A phenylalanine sits midway along a strand near the end of the target, a bacterial DUF4279 domain-containing protein, with a glycine-rich loop close by. This is the site for a 63-residue minibinder. All structures and outcomes here are computed predictions, and none has been measured.

Target sequence: MIDNKTDNFLFLHPIDDSDESCERTCAELRIYSGKMKPSEVTEIMGIKPTEEVIAGEKHYGIMTGRVRIDKVNCWFLSSETFVISKDLRRHLDWIYERLEPRTEAIKLLQAERGVEMLVHCIWWSQFGGGGPTLWPKQMRNLADLNLECTFDFQYYGDEE

Starting binder: MKKKKRVSVKITFRKGKIPVYIKVRDKNGNLLESRKFEFPFRDDVEEVQLLFRYIFSLARRLR

Here is the predicted structure of the unmutated complex.
């Protein structure tokens, strides 16, 4: 048998932790928990979030850098301060590693009325080109957990 | 004056169809372009990988 890189006659793009085309990248599990308090989500999940949002209260959004008020409670788990890599695959893998043992908790939360879940990714271009690569594995991991994936790209169109 | 566009892409990985939403905004948040299209998802991850690269290439050209 051919090795893992050539098993399907495809060449998988190697991990590049130092991707010079990338200024900033990370992944964040977002649980919009409706009326369920973030502490209740933590109890169900068995892990702490990086950010909690209490409905109706002002808060500083770590990924947005802005003060806002949300209509629903939020429970966010971000890879940004834990994964030192310019490769989004590392960030998505870090998220999945924490979610896979908690598949039943995720299913329970997804069944709750008013609860929505997604993985939000950012990828900021250093030079106005490039973009993240995902292996089939990352796509399957998200699909297996019934998670949407949303991307926020920044590409600069002005000249220096 | 610098001009900076922000491209937002939303993709759902589920069996059936993959809806893709692309929005382009200027630095002030004004919507410049909005697109929606759907792709069939047939459990062929190589096709999804090619779709992903196509979407990123399109997003780059819209900036």
């Amino acid at each position: 048998m051919i090795d893992n890189k050539t098993d399907n006659f495809l060449f998988l793009h190697p991990i590049d932790d130092s991707d010079e085309s990338c200024e900033r990248t990370c992944a964040e599990l977002r649980i919009y928990s409706g009326k369920m308090k973030p502490s209740e989500v933590t109890e169900i999940m068995g892990i702490k979030p990086t950010e909690e949002v209490i409905a109706g209260e002002k808060h500083y959004g770590i990924m947005t850098g802005r003060v806002r008020i949300d209509k629903v409670n939020c429970w966010f788990l971000s890879s940004e301060t834990f994964v030192i890599s310019k490769d989004l695959r590392r960030h998505l893998d870090w998220i999945y590693e924490r979610l896979e043992p908690r598949t039943e908790a995720i299913k329970l939360l997804q069944a709750e009325r008013g609860v929505e879940m997604l993985v939000h990714c950012i990828w900021w271009s250093q030079f106005g080109g490039g973009g993240p690569t995902l292996w089939p594995k990352q796509m399957r991991n998200l699909a297996d957990l019934n998670l949407e994936c949303t991307f926020d790209f920044q590409y600069y169109g002005d000249e220096e | 004056m610098k001009k900076k566009k922000r491209v937002s892409v939303k993709i759902t990985f589920r069996k059936g169809k993959i809806p893709v939403y692309i929005k382009v905004r200027d630095k002030n948040g004004n919507l410049l372009e909005s697109r929606k299209f759907e792709f069939p998802f047939r459990d062929d991850v190589e096709e999804v990988q090619l779709l992903f690269r196509y979407i990123f290439s399109l997003a780059r050209r819209l900036r």

Every swap is made in the binder, on the best design so far, called the incumbent. Residues numbered above 100 belong to the target, and lower numbers belong to the binder unless stated otherwise. The starting design has no reliable predicted placement on the target.

The first variant swaps F to L at position 13, in the first strand, and R to N at position 53, in the helix. It ranks far higher and becomes the incumbent. L13 lies against M139 and F151, a hydrophobic patch suited to leucine, and its backbone hydrogen bonds to that of C149. N53 makes no lasting contact, but either swap could be responsible for the gain.

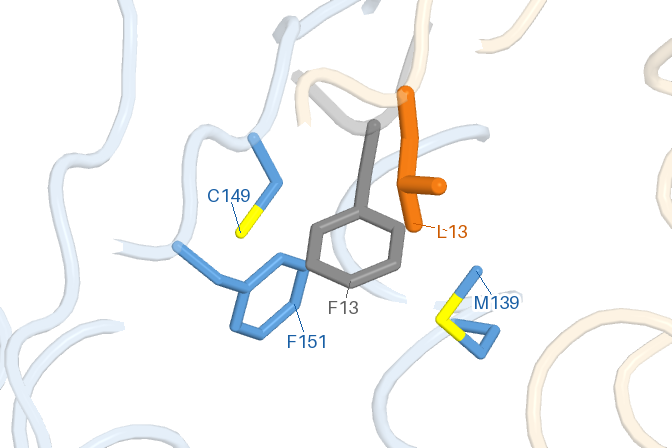
F to L at position 13 near target M139, C149 and F151, with the old binder laid onto the new pose, the old side chain gray, the new one orange and the target blue. Here and below, any dashes link polar atoms that lie close in one sampled model; a bond that most other predictions lack is treated as absent in the text.

With Q to A at position 49 and F to V at position 56, both helical, predicted binding is much weaker. Q49 rests on T133 and hydrogen bonds to the L134 backbone, which alanine only grazes. F56 covers G130, G131, P132 and F153, while valine keeps only F153. Either loss might loosen the helix.

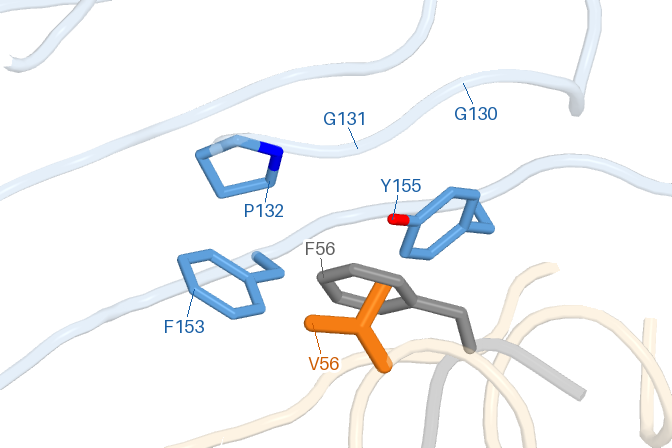
F to V at position 56, with target G130, G131, P132 and F153.

Swapping K to N at position 10 and N to E at position 28 leaves the rank about level, so the incumbent stays. In the strand, K10 leans on T150, whereas asparagine merely brushes it and its neighbours. Loop position 28 has no stable contact either way. The lysine's packing seems dispensable.

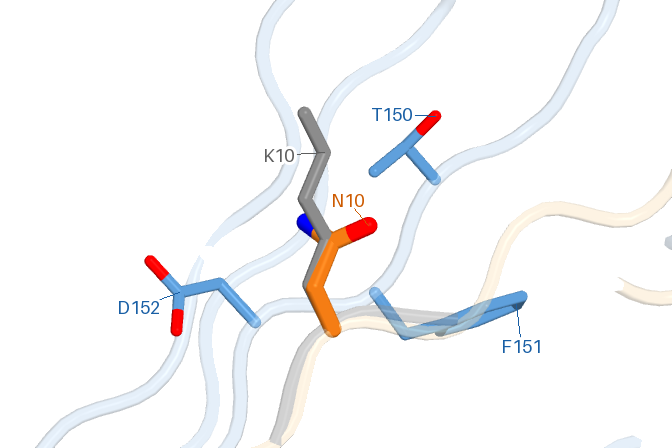
K to N at position 10, with target T150, F151 and D152.

A variant with T to V at position 12 and S to E at position 34 ranks lower. T12 touches E148 and hydrogen bonds to T150. Valine has a similar shape but no hydroxyl, and it only packs against T150. The missing bond is a plausible cause, though position 34, away from the interface in the third strand, could act indirectly.

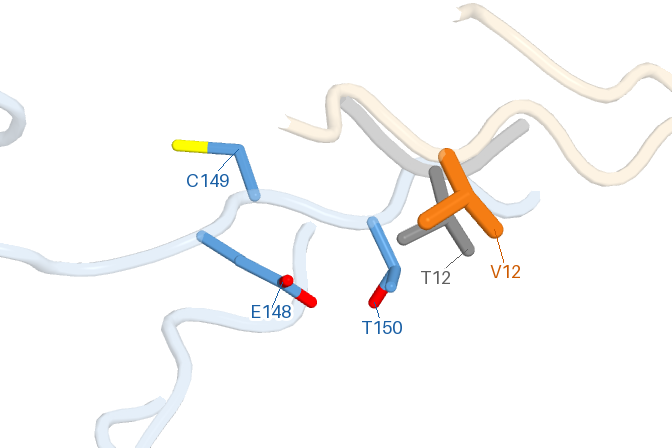
T to V at position 12, with target E148, C149 and T150.

Next come L to F at position 13 and R to A at position 63, which rank far lower. Phenylalanine keeps M139 but loses F151 and the C149 backbone bond. R63, at the binder's end, hydrogen bonds to the backbone of Y155, Y156 and G157, while alanine just touches Y155. The binder shifts, perhaps because both ends of the interface lose an anchor.

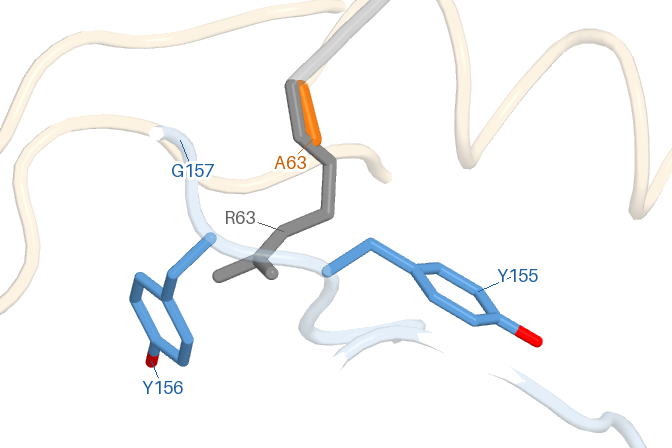
R to A at position 63 near target Y155, Y156 and G157, with the old binder laid onto the new pose.

Predicted binding is much weaker with R to K at position 14 and V to L at position 48. The strand's R14 forms a salt bridge with E148, which lysine hardly reaches despite its matching charge. In the helix, leucine meets M139 as valine does. The binder moves and I11 loses its backbone bond to F151, so even conservative swaps can disturb strand pairing.

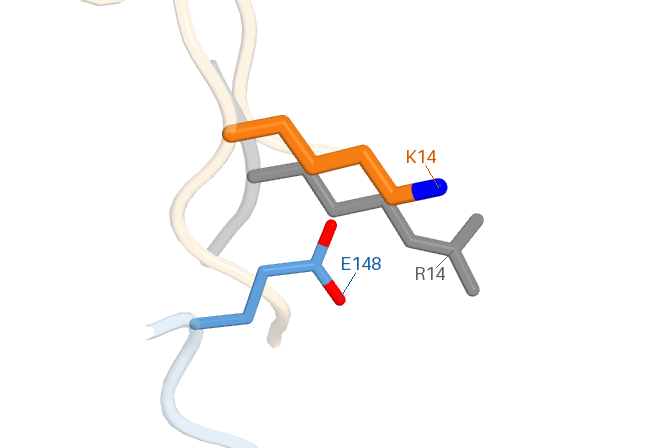
R to K at position 14, with target E148.

Combining K to N at position 10 with F to V at position 56 leaves predicted binding essentially unchanged, and the incumbent is kept. N10 skims T150 and F151. V56 retains only G130, but F52 picks up P132, possibly compensating. Since valine is tolerable here, the earlier drop may owe more to losing Q49, or to that combination.

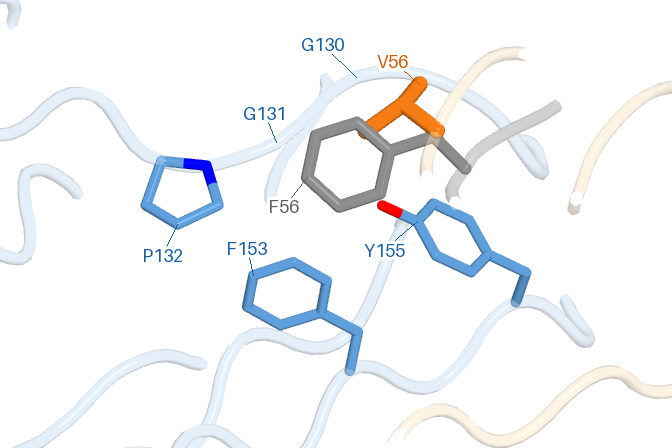
F to V at position 56, with target G130, P132 and F153.

The variant carrying S to H at position 8 and F to L at position 52 ranks far lower. Histidine, in the strand, meets D152, where serine skims F153 and Q154. The helical F52 spans L134, F151 and F153, while leucine touches L134 and M139 and leaves both rings. The strand slips out of register, with V7 pairing to F153 instead of Y155. Either swap could prompt the slip.

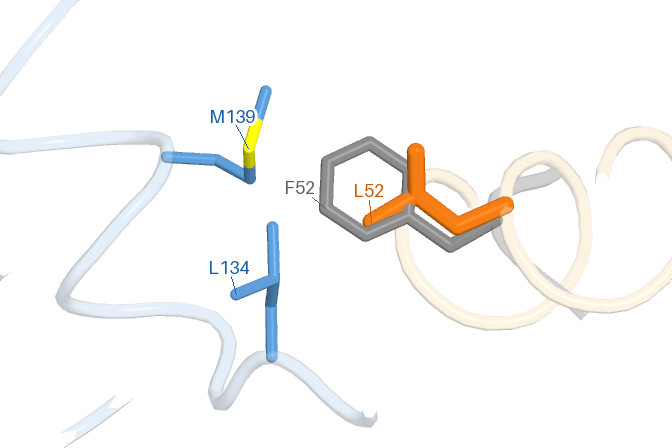
F to L at position 52 near target L134 and M139, with the old binder laid onto the new pose.

K to A at position 5 and L to Y at position 13 make predicted binding much weaker. No reliable placement remains. The loop residue K5 only grazes Y155 in the incumbent, while L13 fits against M139 and F151, where a larger ring with a hydroxyl may be hard to accommodate.

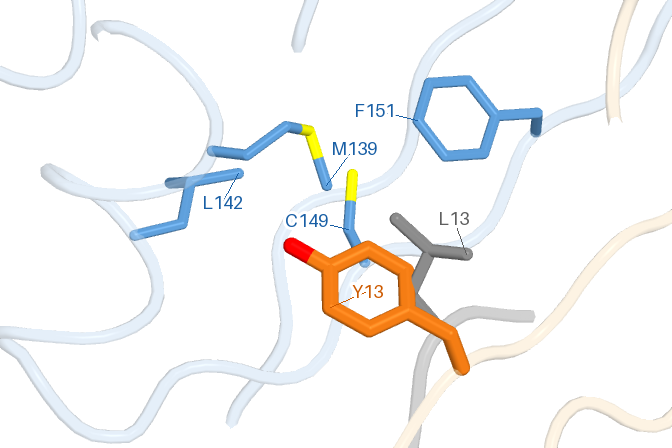
L to Y at position 13, with target M139, L142, C149 and F151.

With T to I at position 12 and F to V at position 56, the design ranks far lower. Isoleucine keeps E148 but lacks the hydrogen bond to T150, and V56 makes only glancing contacts. The binder shifts, and R63 lets go of G157. Both variants lacking the threonine hydroxyl fare worse, which suggests a role for it without isolating one.

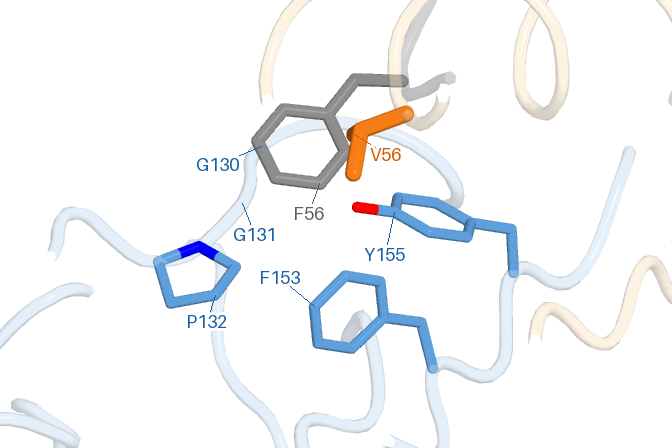
F to V at position 56, with target G130, F153 and Y155.

Pairing S to T at position 8 with F to N at position 56 gives much weaker predicted binding. The complex is too uncertain to read new contacts from. A small polar amide probably suits P132 and F153 less than phenylalanine or valine does, though branching at position 8 may also matter.

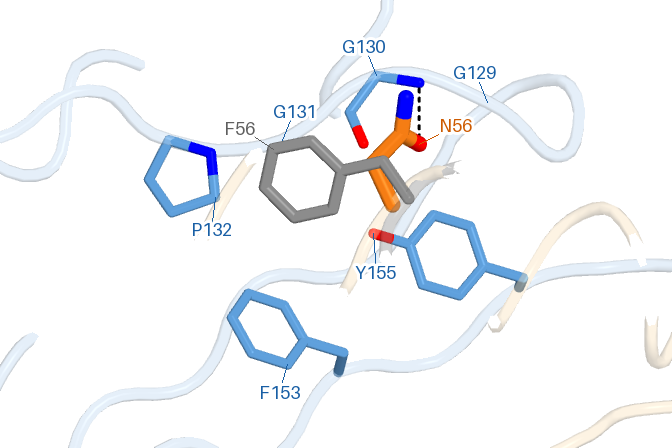
F to N at position 56, with target G130, G131, P132 and F153.

Another variant swaps I to Y at position 11 and R to N at position 63, and it ranks far lower. It has no dependable docking position. I11 pairs with the F151 backbone and lies against F153, where tyrosine may be too bulky. Asparagine is probably too short to replace arginine's bonds to the target's tail.

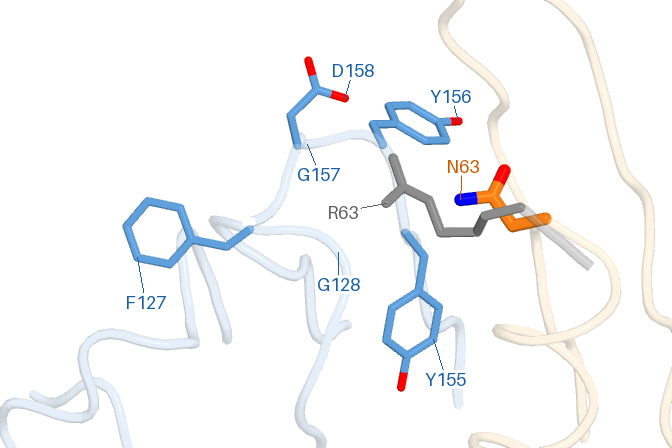
R to N at position 63 near target G128, Y155, Y156 and G157, with the variant laid onto the incumbent's pose.

After K to H at position 10 and Q to Y at position 49, predicted binding is much weaker. Histidine still touches T150. Tyrosine keeps T133 and hydrogen bonds to the target's H13, but gives up the L134 backbone. The bonds from T12 to T150 and from R63 to Y155 also disappear, and the new contacts apparently fail to compensate.

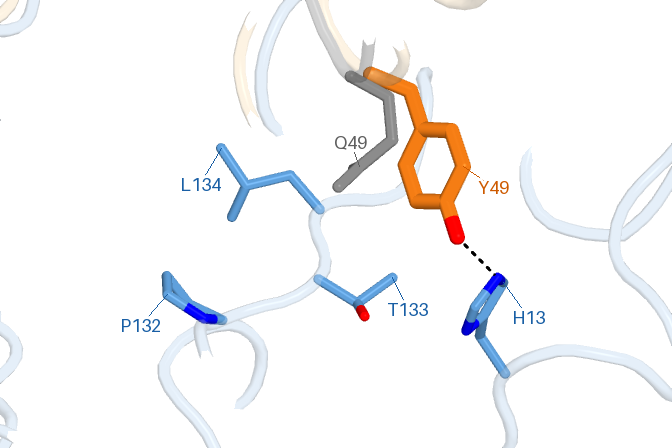
Q to Y at position 49, with target H13, T133 and L134.

F to V at position 41 together with F to M at position 52 ranks far lower. The binder cannot be placed with confidence. In the incumbent, F41 reaches M139 from a loop and F52 meets L134, F151 and F153. Flexible methionine may be a poor substitute for a flat ring, but the loss of either phenylalanine could be responsible.

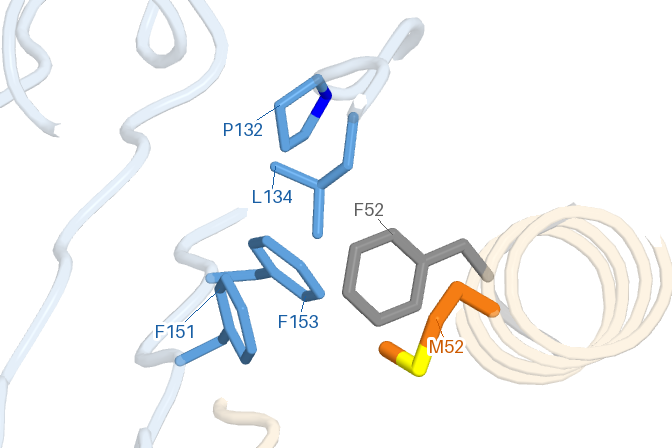
F to M at position 52 near target L134, F151 and F153, with the variant laid onto the incumbent's pose.

For F to L at position 52 and R to E at position 63, predicted binding is much weaker, and no trustworthy complex emerges. Leucine offers less surface to F151 and F153. Glutamate reverses the charge and cannot donate the hydrogen bonds that arginine presumably gives to backbone carbonyls.

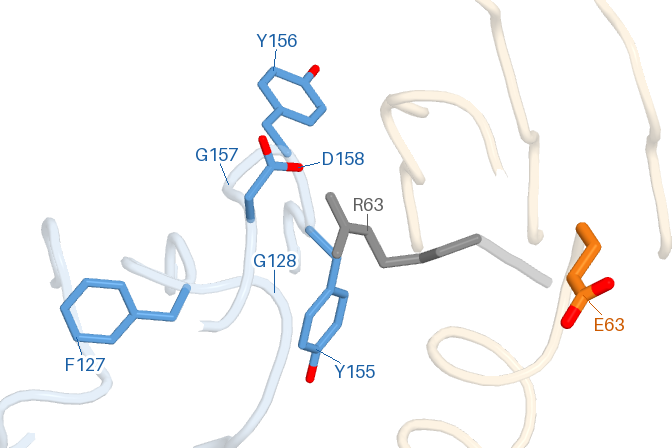
R to E at position 63 near target Y155, G157 and D158, with the variant laid onto the incumbent's pose.

The design ranks far lower with Q to R at position 49 and F to Q at position 52, and its placement becomes uncertain. Glutamine at 52 would bring a polar group into a hydrophobic cluster, while the longer arginine may miss the L134 backbone bond.

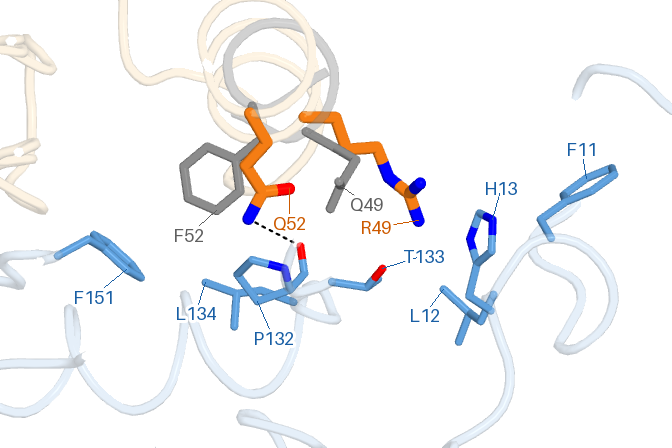
F to Q at position 52 and Q to R at position 49, with target T133, L134 and F151.

Swapping F to R at position 52 and R to T at position 60 yields much weaker predicted binding, without a settled pose. The helical R60 scarcely meets G129 in the incumbent. Burying a charge among L134, F151 and F153 is a likely difficulty, though the swaps are not separated.

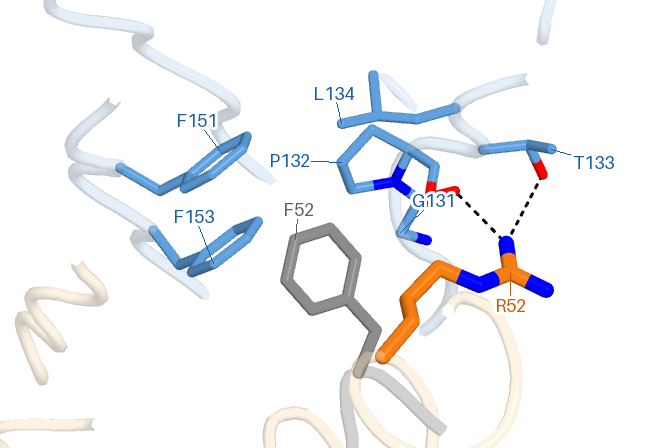
F to R at position 52, with target L134, F151 and F153.

A variant with K to N at position 10 and V to A at position 45 ranks higher and becomes the incumbent. N10 lightly touches T150 and F151, alanine keeps valine's contacts with P136 and M139, and F56 leaves G130. A smaller residue at 45 may seat the helix more comfortably, but neither swap is tested alone and the contacts do not explain the gain.

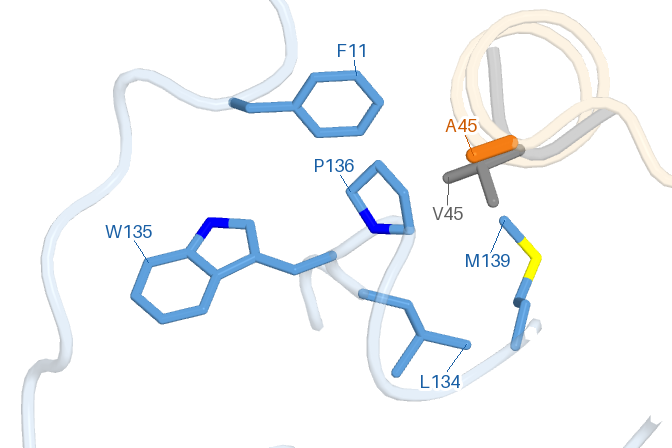
V to A at position 45, with target P136 and M139.

On this new incumbent, Q to A at position 49 and F to V at position 56 rank far lower. Alanine touches W135 and P136, giving up glutamine's contacts with the target's L10, T133 and L134 backbone. Valine keeps G131 and F153 but loses P132. The strand slips, pairing V7 with F153 and V9 with F151, which suggests that helix contacts help set its register.

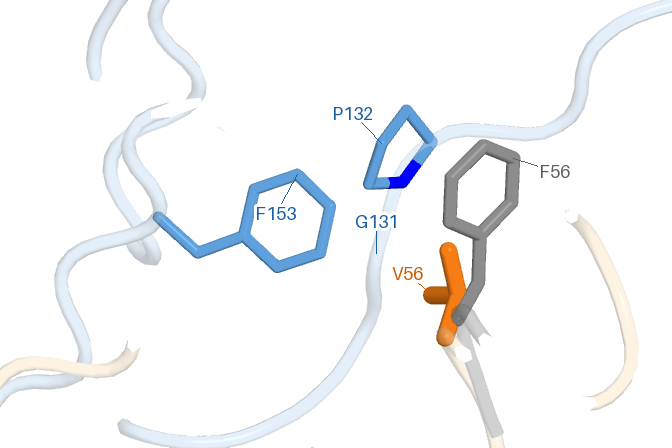
F to V at position 56 near target G131, P132 and F153, with the old binder laid onto the new pose.

The best design overall carries K to N at position 10, F to L at position 13, V to A at position 45 and R to N at position 53. It ranks far higher than the start, and its interface is predicted with confidence.

Final binder: MKKKKRVSVNITLRKGKIPVYIKVRDKNGNLLESRKFEFPFRDDAEEVQLLFNYIFSLARRLR

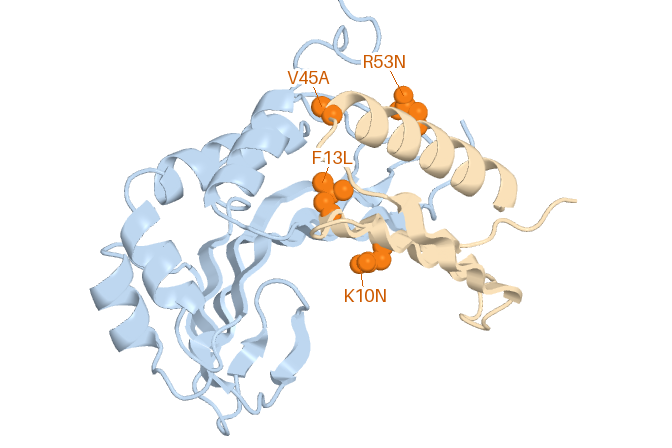
The final complex, with the target pale blue, the binder pale orange and the side chains that differ from the start as orange spheres.

The predictions favor a binder that lays a strand alongside the target's, with the backbones of V7, V9, I11 and L13 pairing to Y155, F153, F151 and C149, respectively. On that strand they favor aliphatic side chains at 11 and 13, a threonine hydroxyl at 12 for T150, and arginine at 14 for E148. Position 10 accepts lysine or asparagine.

From the helix, they favor a small residue at 45 against P136 and M139, glutamine at 49 for the L134 backbone, and phenylalanine at 52 against L134, F151 and F153. Phenylalanine is also the safer choice at 56, where valine is tolerated in only one pairing. Arginine at 63 ties down the target's tail.

Because the swaps all come in pairs, each of these preferences is an inference. Together they advise against aromatic rings at 11 and 13, polar residues at 56, replacing the ring at 52, and giving up the hydrogen bonds or salt bridge made by 12, 14, 49 and 63.